Side-chain changes in an antibody Fv against a 7TM-DISM receptor extracellular domain-containing protein

The starting design is a 234-residue antibody Fv that sits across several beta strands and nearby loops of its target, a 7TM-DISM receptor extracellular domain-containing protein from Gammaproteobacteria (possibly just one domain of it). All structures and binding effects here are computed, not measured.

Target: MPLLISLLLLMLSLGTQAEEIPDNEVLTLDDPIPGSLYLEFTDADDLLPKIGDFKIISSLFMSNQLGERWATMTILNQSSSQRLLDRKYIVALFADGEKRHPVDIEHTFYGKEQITLIINFGKSKFPILRTEVRN

Starting design: VH: QVQLVQSGAEVKKPGSSVKVSCKASGGNFLISQISWVRQAPGQGLEYLGWILPVLDETKYNEKFKGRVTITADKSTSTAYMELSSLRSEDTAVYYCARLPDYYSGRKDRDYWGQGTMVTVSS VL: DVVMTQSPLSLPVTLGQPASISCRSSQSLLKVNGNNHLYWFQQRPGQSPRRLIYKASKRASGVPDRFSGSGSGTDFTLKISRVEAEDVGVYYCMQYVRQIATFGQGTKLEIK

The two are predicted to dock like this:
């Protein structure tokens, strides 16, 4: 009885020790980058009529100590029909000027549907400045 | 590996409220969509709603809108579901879960809490 | 708003025999990417549910080959080619084509 109870408590203790992810993998919200507040006016594509169905409502950037760069992106399908959003339609602009697609994403939106997606853009030493959808 | 540990069983009177907790570990809580599902004794599963902690974004099943409130405490990695104006029909096991969402139609596993029995009796 | 209807609600099966469970949705679950957003869950007695099938036909990790899913649009089927004692429990279909999931009523599988 005492030995069995002690073994059970040891198993429970081991389980609790394994319940957290490593600290360097924990995502945290990025601080705003001073220049990023003004990027709304720098993309020439935003000045032209778009024939796209998708609109970015908001983006919130996250990273971890491994240098992984993530975003939450709230995206609206402006069409009345279903539309497929895959990785080629999403681009992140990084502080070093690099543009990247997400690692892996595919999502079908119903007409007029607004969805928040959790998107991985891979590792970089540089933060994300903005995201865009290319139609 | 994700773990979801829920608070203990509760006995409540009609007209009161209950708040069930769901402590998450082993995953990235900030971006973990936490769903709430209930099961009345001998009955099927019923979806209540979800929260995405990073945005405090919630969606509720319209059947429960107005009575259910889902919240998250990012500092403790804990989600909460509060159901108000309790009736005897609310007697059920309440689960928190990380269900497959249609963003993660990839091979992500579902994770379920152990369930919390809530009994509403006079 | 999407209603999921399972049949049968009770399914007594002789050990070693096949079982088949039907699920019908009030709206199409087929999206333009060709995927059906239909899932099957198993709940063994006294346990939390677990996923068996995702995207109507794909087995989740660790699910035996005797489980298979089929169907498209509004009509879906879960089959167990040879029922084993451990398969006793309740089986649910679930749709998740909007941000709020809905479940079928459940099908209780028993060994007769």

Binder residues are marked HC (heavy chain) or LC (light chain), and unmarked residues are the target's. Numbering is sequential along each chain, not an antibody scheme.

The heavy chain covers a largely hydrophobic surface: HC I31 rests on L27, M62 and I118, while HC L52, HC L55 and HC E57 gather around T116. The light chain meets Q82, T108 and Y110. This design is the first running best.

1. The changes are HC N28->I and HC Y103->F. The asparagine hydrogen-bonds to the backbone of E25 and L27, and the tyrosine lies against H107, I115 and L117. Predicted affinity decreases sharply. The model finds no reliable pose, so lost hydrogen-bonding groups are only a possible cause.

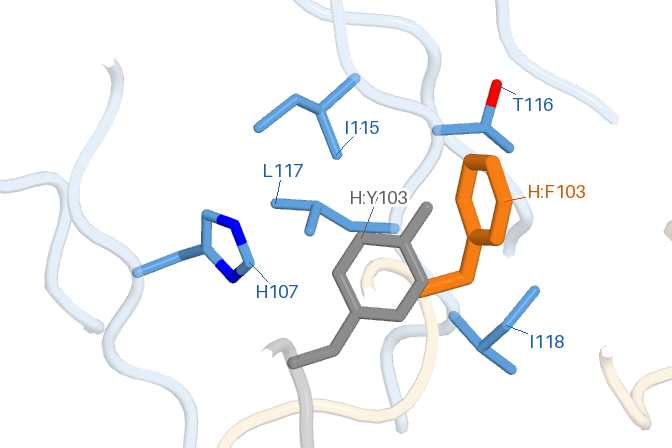
HC Y103->F overlaid on the earlier pose near H107, I115 and L117, with the old side chain gray, the new one orange and target residues blue. The close-ups each come from a single predicted structure, whose polar contacts are dashed; some don't hold up in repeat predictions, and the text doesn't count them.

2. HC I31->Y, HC L52->T and LC V32->Y alter residues touching L27/M62/I118, T116/I118 and Q82, respectively. The predicted effect is strongly negative. No dependable pose emerges; added bulk and a lost leucine may both spoil the fit around I118.

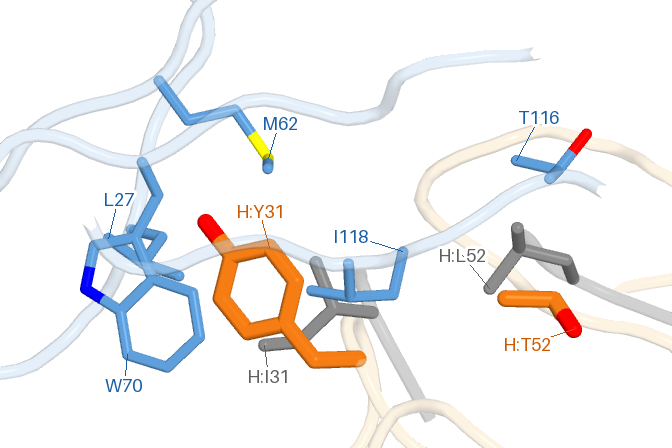
HC I31->Y and HC L52->T overlaid on the earlier pose, with L27, M62, T116 and I118.

3. HC L55->Y replaces a leucine resting on T116, and LC Q99->T a glutamine hydrogen-bonded to the Q114 backbone. By the model, this variant is much less likely to bind. Its placement is uncertain, but threonine may be too short to reach that backbone.

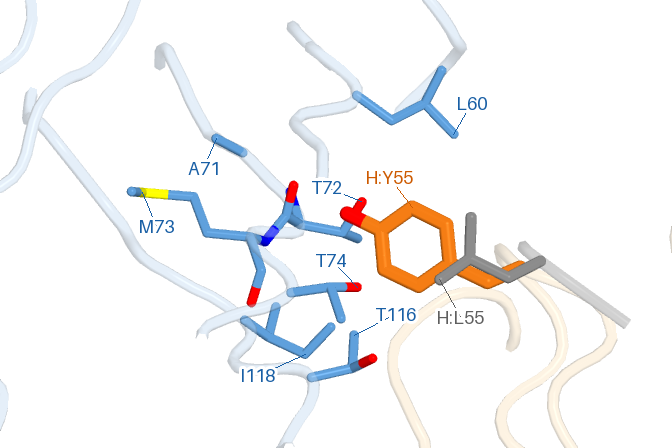
HC L55->Y on the earlier pose, near L60, T72 and T116.

4. This variant combines HC I31->Y at the L27/M62/I118 patch, HC L55->P at T116, and HC R106->F, where arginine has no stable contact. It is predicted to be highly deleterious. With no trustworthy pose, crowding by tyrosine and loop distortion by proline remain guesses.

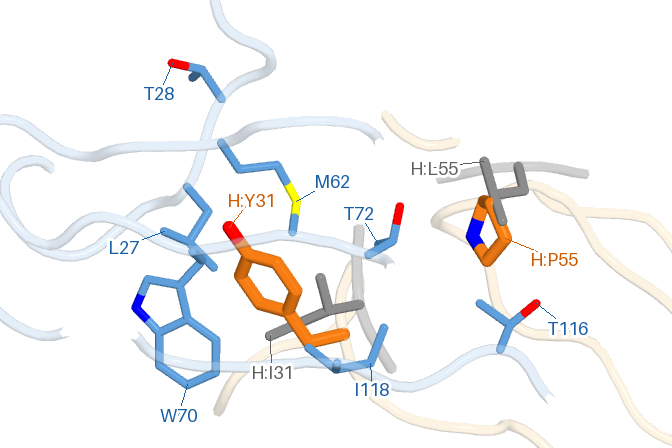
HC I31->Y and HC L55->P on the earlier pose, beside L27, M62 and T116.

5. HC R106->H changes that same non-contacting arginine, and LC K31->L replaces a lysine that touches T108 and Y110 and hydrogen-bonds to the T108 backbone. Predicted affinity increases greatly, making this the running best. Leucine keeps both packing contacts, LC H37 gains a hydrogen bond to Y110, and LC R98 gains one to the G111 backbone, though HC Y103 leaves I115 and L117. A nonpolar side chain may suit the Y110 ring better, but the two changes are not tested apart.

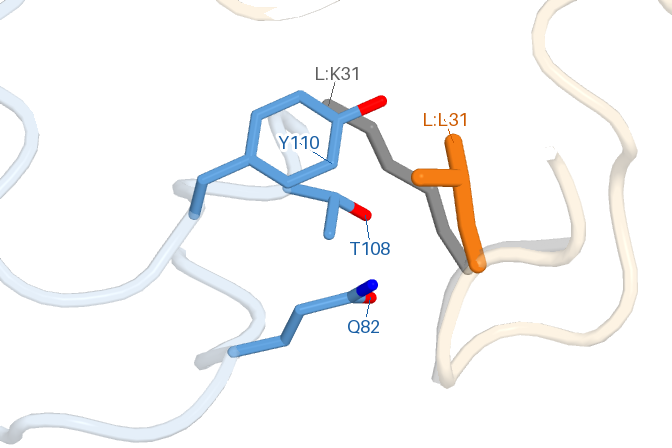
LC K31->L with Q82, T108 and Y110.

6. HC I31->W enlarges the residue on L27, M62 and I118, while LC L30->Y replaces a leucine that grazes Q82. The model makes binding far less likely. It cannot place the Fv convincingly, perhaps because tryptophan overfills the patch.

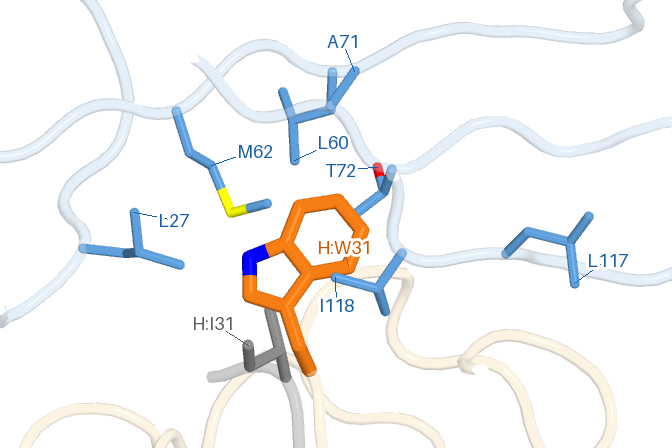
HC I31->W on the earlier pose, among L27, M62 and I118.

7. Next come HC I31->V at the same patch, HC L55->K at L60 and T116, and LC L31->H at T108 and Y110. The predicted effect is very negative. No pose is well defined, but all three changes reduce aliphatic surface, which plausibly weakens packing.

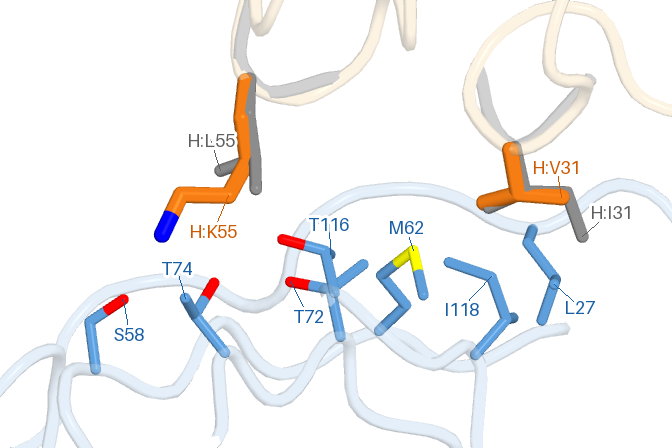
HC L55->K and HC I31->V on the earlier pose, with L27, M62 and T116.

8. HC Q33->R and HC H106->R alter residues without lasting contacts, and LC H37->D replaces a histidine that touches and hydrogen-bonds to Y110. The set is predicted to be beneficial and becomes the running best. HC R33 hydrogen-bonds to the T116 backbone, and LC D37 keeps a bond to Y110. HC V54 also gains T72, and the LC L30 backbone bonds to Q82. Arginine's longer reach at HC 33 probably contributes.

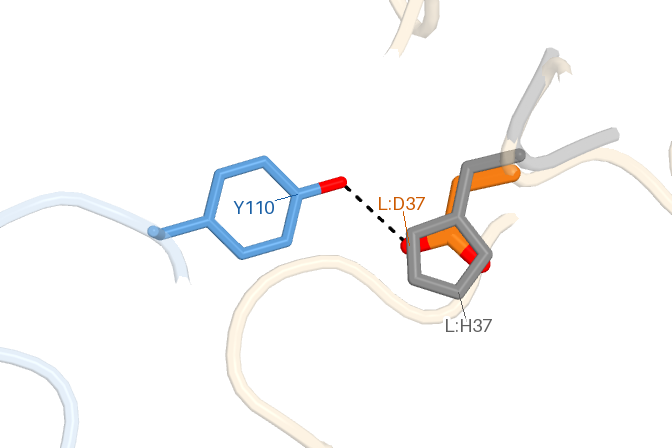
LC H37->D beside Y110.

9. The changes are HC R33->V, HC S104->G and LC R98->K. The arginines bond to the backbones of T116 and G111, respectively, and the serine only brushes E106. Predicted affinity decreases steeply. LC K98 still touches Y110, but both backbone bonds disappear, suggesting that arginine's length and multiple hydrogen-bond donors matter.

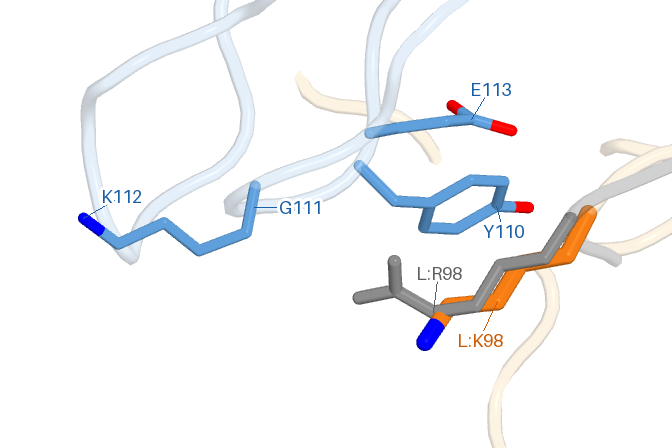
LC R98->K with Y110, G111, K112 and E113.

10. HC Y102->E, HC G105->Y and HC R106->N all fall in CDR-H3. The tyrosine here only skims H107 and L117, and the other two have no regular partner. The combination is predicted to be roughly neutral, so the running best stands. HC E102 meets H107 and HC Y105 meets W70, but these contacts bring no evident net benefit.

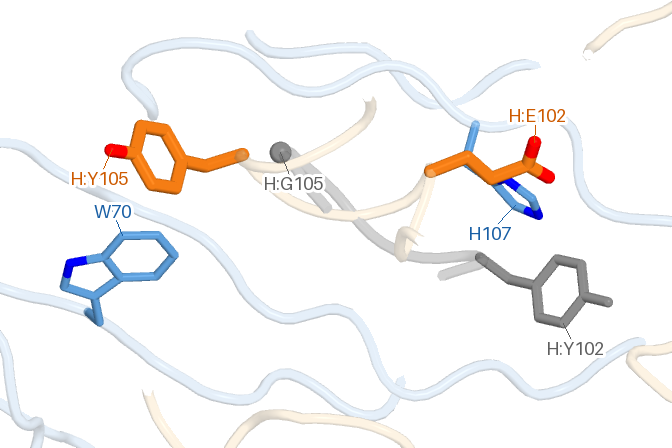
HC Y102->E and HC G105->Y with W70 and H107.

11. HC S104->M replaces the serine near E106, LC D37->G the aspartate bonded to Y110, and LC V97->I a valine lying against Y110. By the model, binding is much less likely. LC I97 stays on Y110, but the methionine and glycine engage nothing consistently, and bonds from LC L30 to Q82 and LC R98 to G111 vanish. Glycine may loosen the light-chain loops.

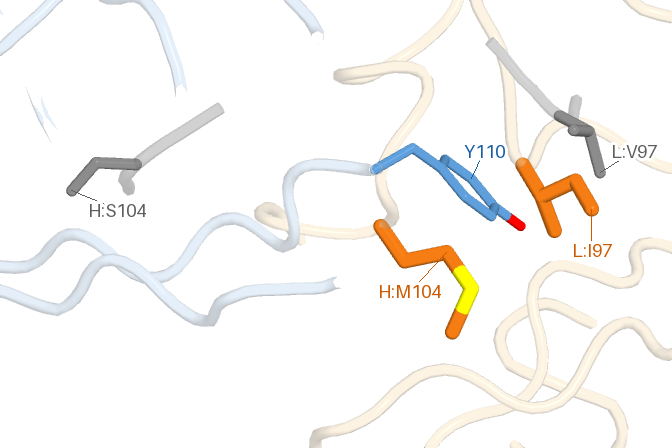
HC S104->M and LC V97->I with Y110, the old binder overlaid on the new pose.

12. HC I31->L reshapes the residue on L27, M62 and I118, and HC R33->Q replaces the arginine bonded to T116. The predicted effect is negative. Leucine keeps all three partners, but glutamine loses the backbone bond and the pose shifts. That points toward HC 33 without clearing the leucine.

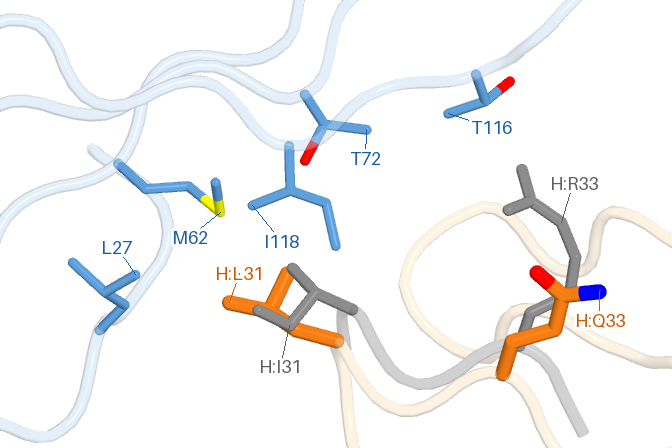
HC I31->L and HC R33->Q with L27, M62, T116 and I118.

13. HC V54->Q replaces a valine on L29 and T72, and LC Q99->V a glutamine that bonds to the Q114 backbone and touches I115. The pair is predicted to be strongly deleterious. HC Q54 reaches L60 and hydrogen-bonds to T72 but leaves L29, while LC V99 has no stable partner. Contacts to L27, Q82 and Y110 also drop out, and the losses probably outweigh the new bond.

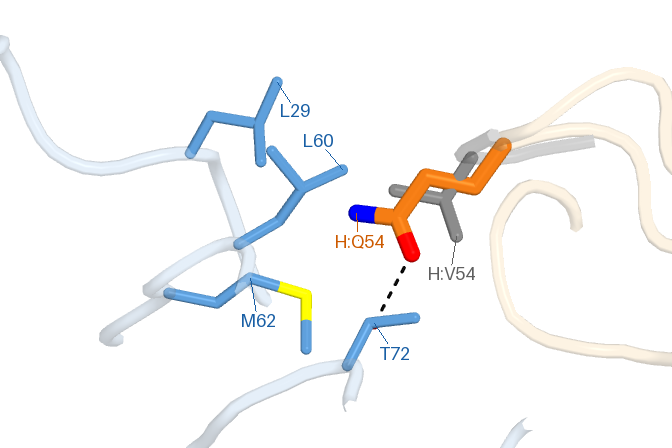
HC V54->Q with L29, L60, M62 and T72.

14. This variant has HC L55->D at L60 and T116, HC E57->Y at a hydrogen bond to T116, and LC Q99->D at Q114 and I115. There is a large decrease in predicted affinity. No credible pose results, though putting a charge against hydrophobic L60 would likely be costly.

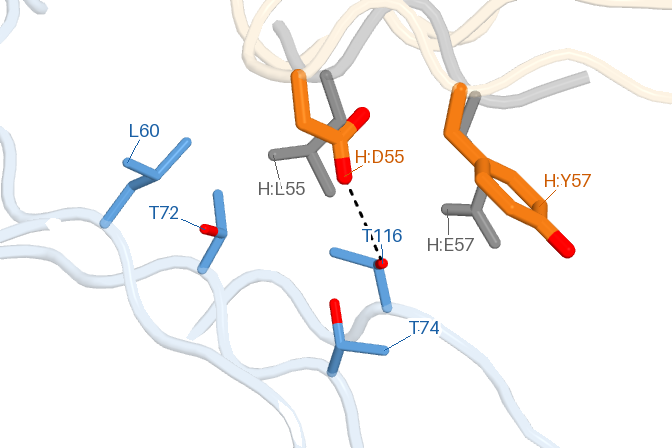
HC L55->D and HC E57->Y on the earlier pose, near L60, T72 and T116.

15. HC L52->R and LC L31->I replace leucines on T116/I118 and T108/Y110, respectively. The model rates this variant far less likely to bind. LC I31 keeps its partners and adds Q82, but HC R52 hardly engages, and neighboring heavy-chain contacts to L27, L29 and the T116 backbone are lost. A long, charged side chain probably fits this surface poorly.

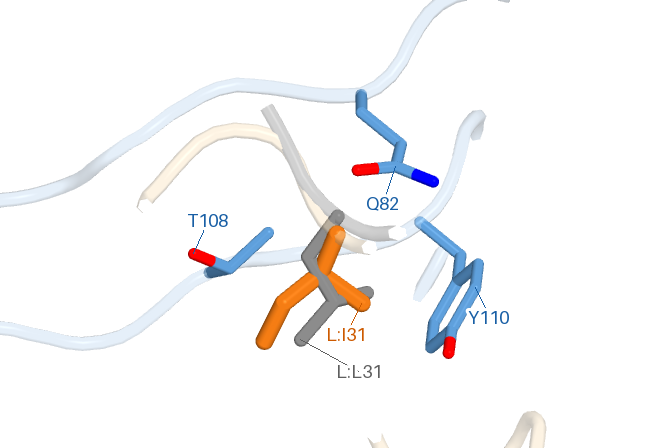
LC L31->I with Q82, T108 and Y110.

16. HC G26->D replaces a glycine grazing I21, alongside HC I31->L at L27/M62/I118 and HC E57->Y at the bond to T116. The predicted effect is large and negative. The leucine keeps its contacts, but HC D26 lies near E20 and HC Y57 only skims Q114 and T116. Charge repulsion and the missing hydrogen bond are both plausible causes.

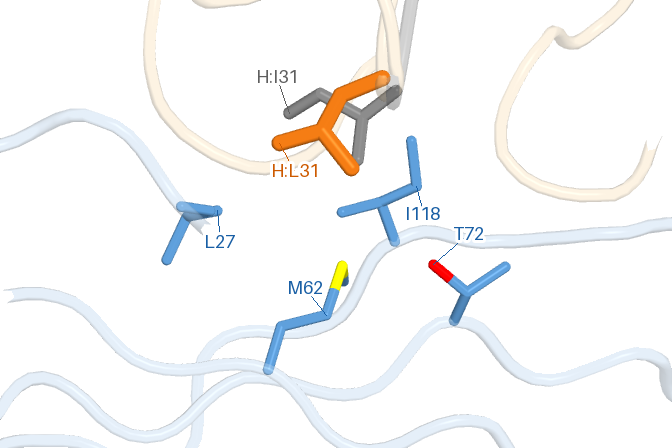
HC I31->L with L27, M62, T72 and I118.

17. HC P100->R replaces a proline with no stable contact, and LC V97->I the valine on Y110. Predicted affinity increases, and this becomes the running best. HC R100 only brushes H107 and LC I97 stays on Y110. Elsewhere, HC Y102 gains a backbone-to-backbone hydrogen bond with I118, HC S104 meets W70 and HC N28 meets I21, while LC N33 and LC D37 lose their bonds to E106 and Y110. Removing proline may free CDR-H3 to pair with the target strand, though the isoleucine could contribute too.

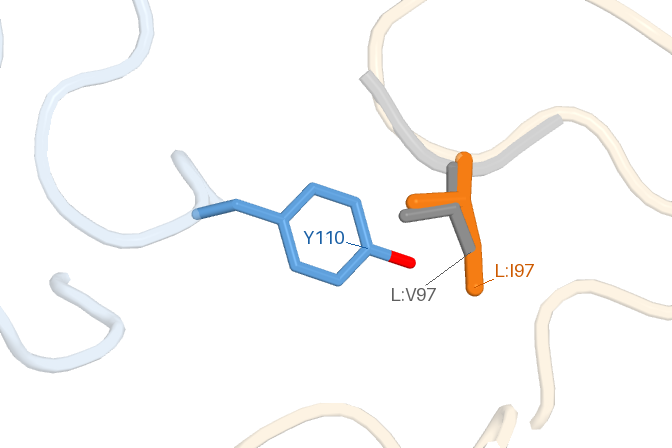
LC V97->I beside Y110.

Variant 17 is the best overall, with a confidently modelled interface and much higher predicted affinity than the start. It carries HC Q33->R, HC P100->R, LC K31->L, LC H37->D and LC V97->I.

Final design: VH: QVQLVQSGAEVKKPGSSVKVSCKASGGNFLISRISWVRQAPGQGLEYLGWILPVLDETKYNEKFKGRVTITADKSTSTAYMELSSLRSEDTAVYYCARLRDYYSGRKDRDYWGQGTMVTVSS VL: DVVMTQSPLSLPVTLGQPASISCRSSQSLLLVNGNNDLYWFQQRPGQSPRRLIYKASKRASGVPDRFSGSGSGTDFTLKISRVEAEDVGVYYCMQYIRQIATFGQGTKLEIK

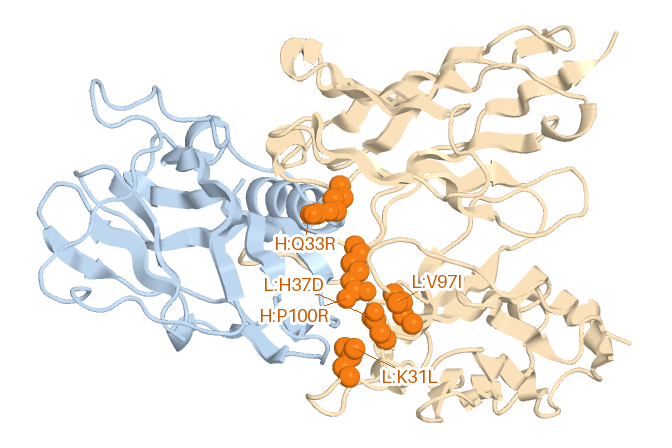
The final complex, with the target pale blue, the binder pale orange and side chains that differ from the start as orange spheres.

So what does this target want? Every variant bundles changes, so single-position preferences are inferences. On the surface formed by L27, L29, L60, M62 and I118, the predictions favor aliphatic side chains: HC I31, HC L52, HC V54 and HC L55. Around Y110 they favor leucine at LC 31 and accept valine or isoleucine at LC 97.

They also favor long polar side chains that reach the target backbone (HC R33 to T116, LC R98 to G111, LC Q99 to Q114), along with HC E57 bonded to T116. In the best design, CDR-H3 pairs with the I118 backbone through HC Y102 and HC S104, while HC 106 appears fairly tolerant.

The predictions disfavor combinations that put aromatics at HC 31, put polar or charged groups at HC 52, 54 or 55, shorten the backbone-binding side chains, or place an acid near E20.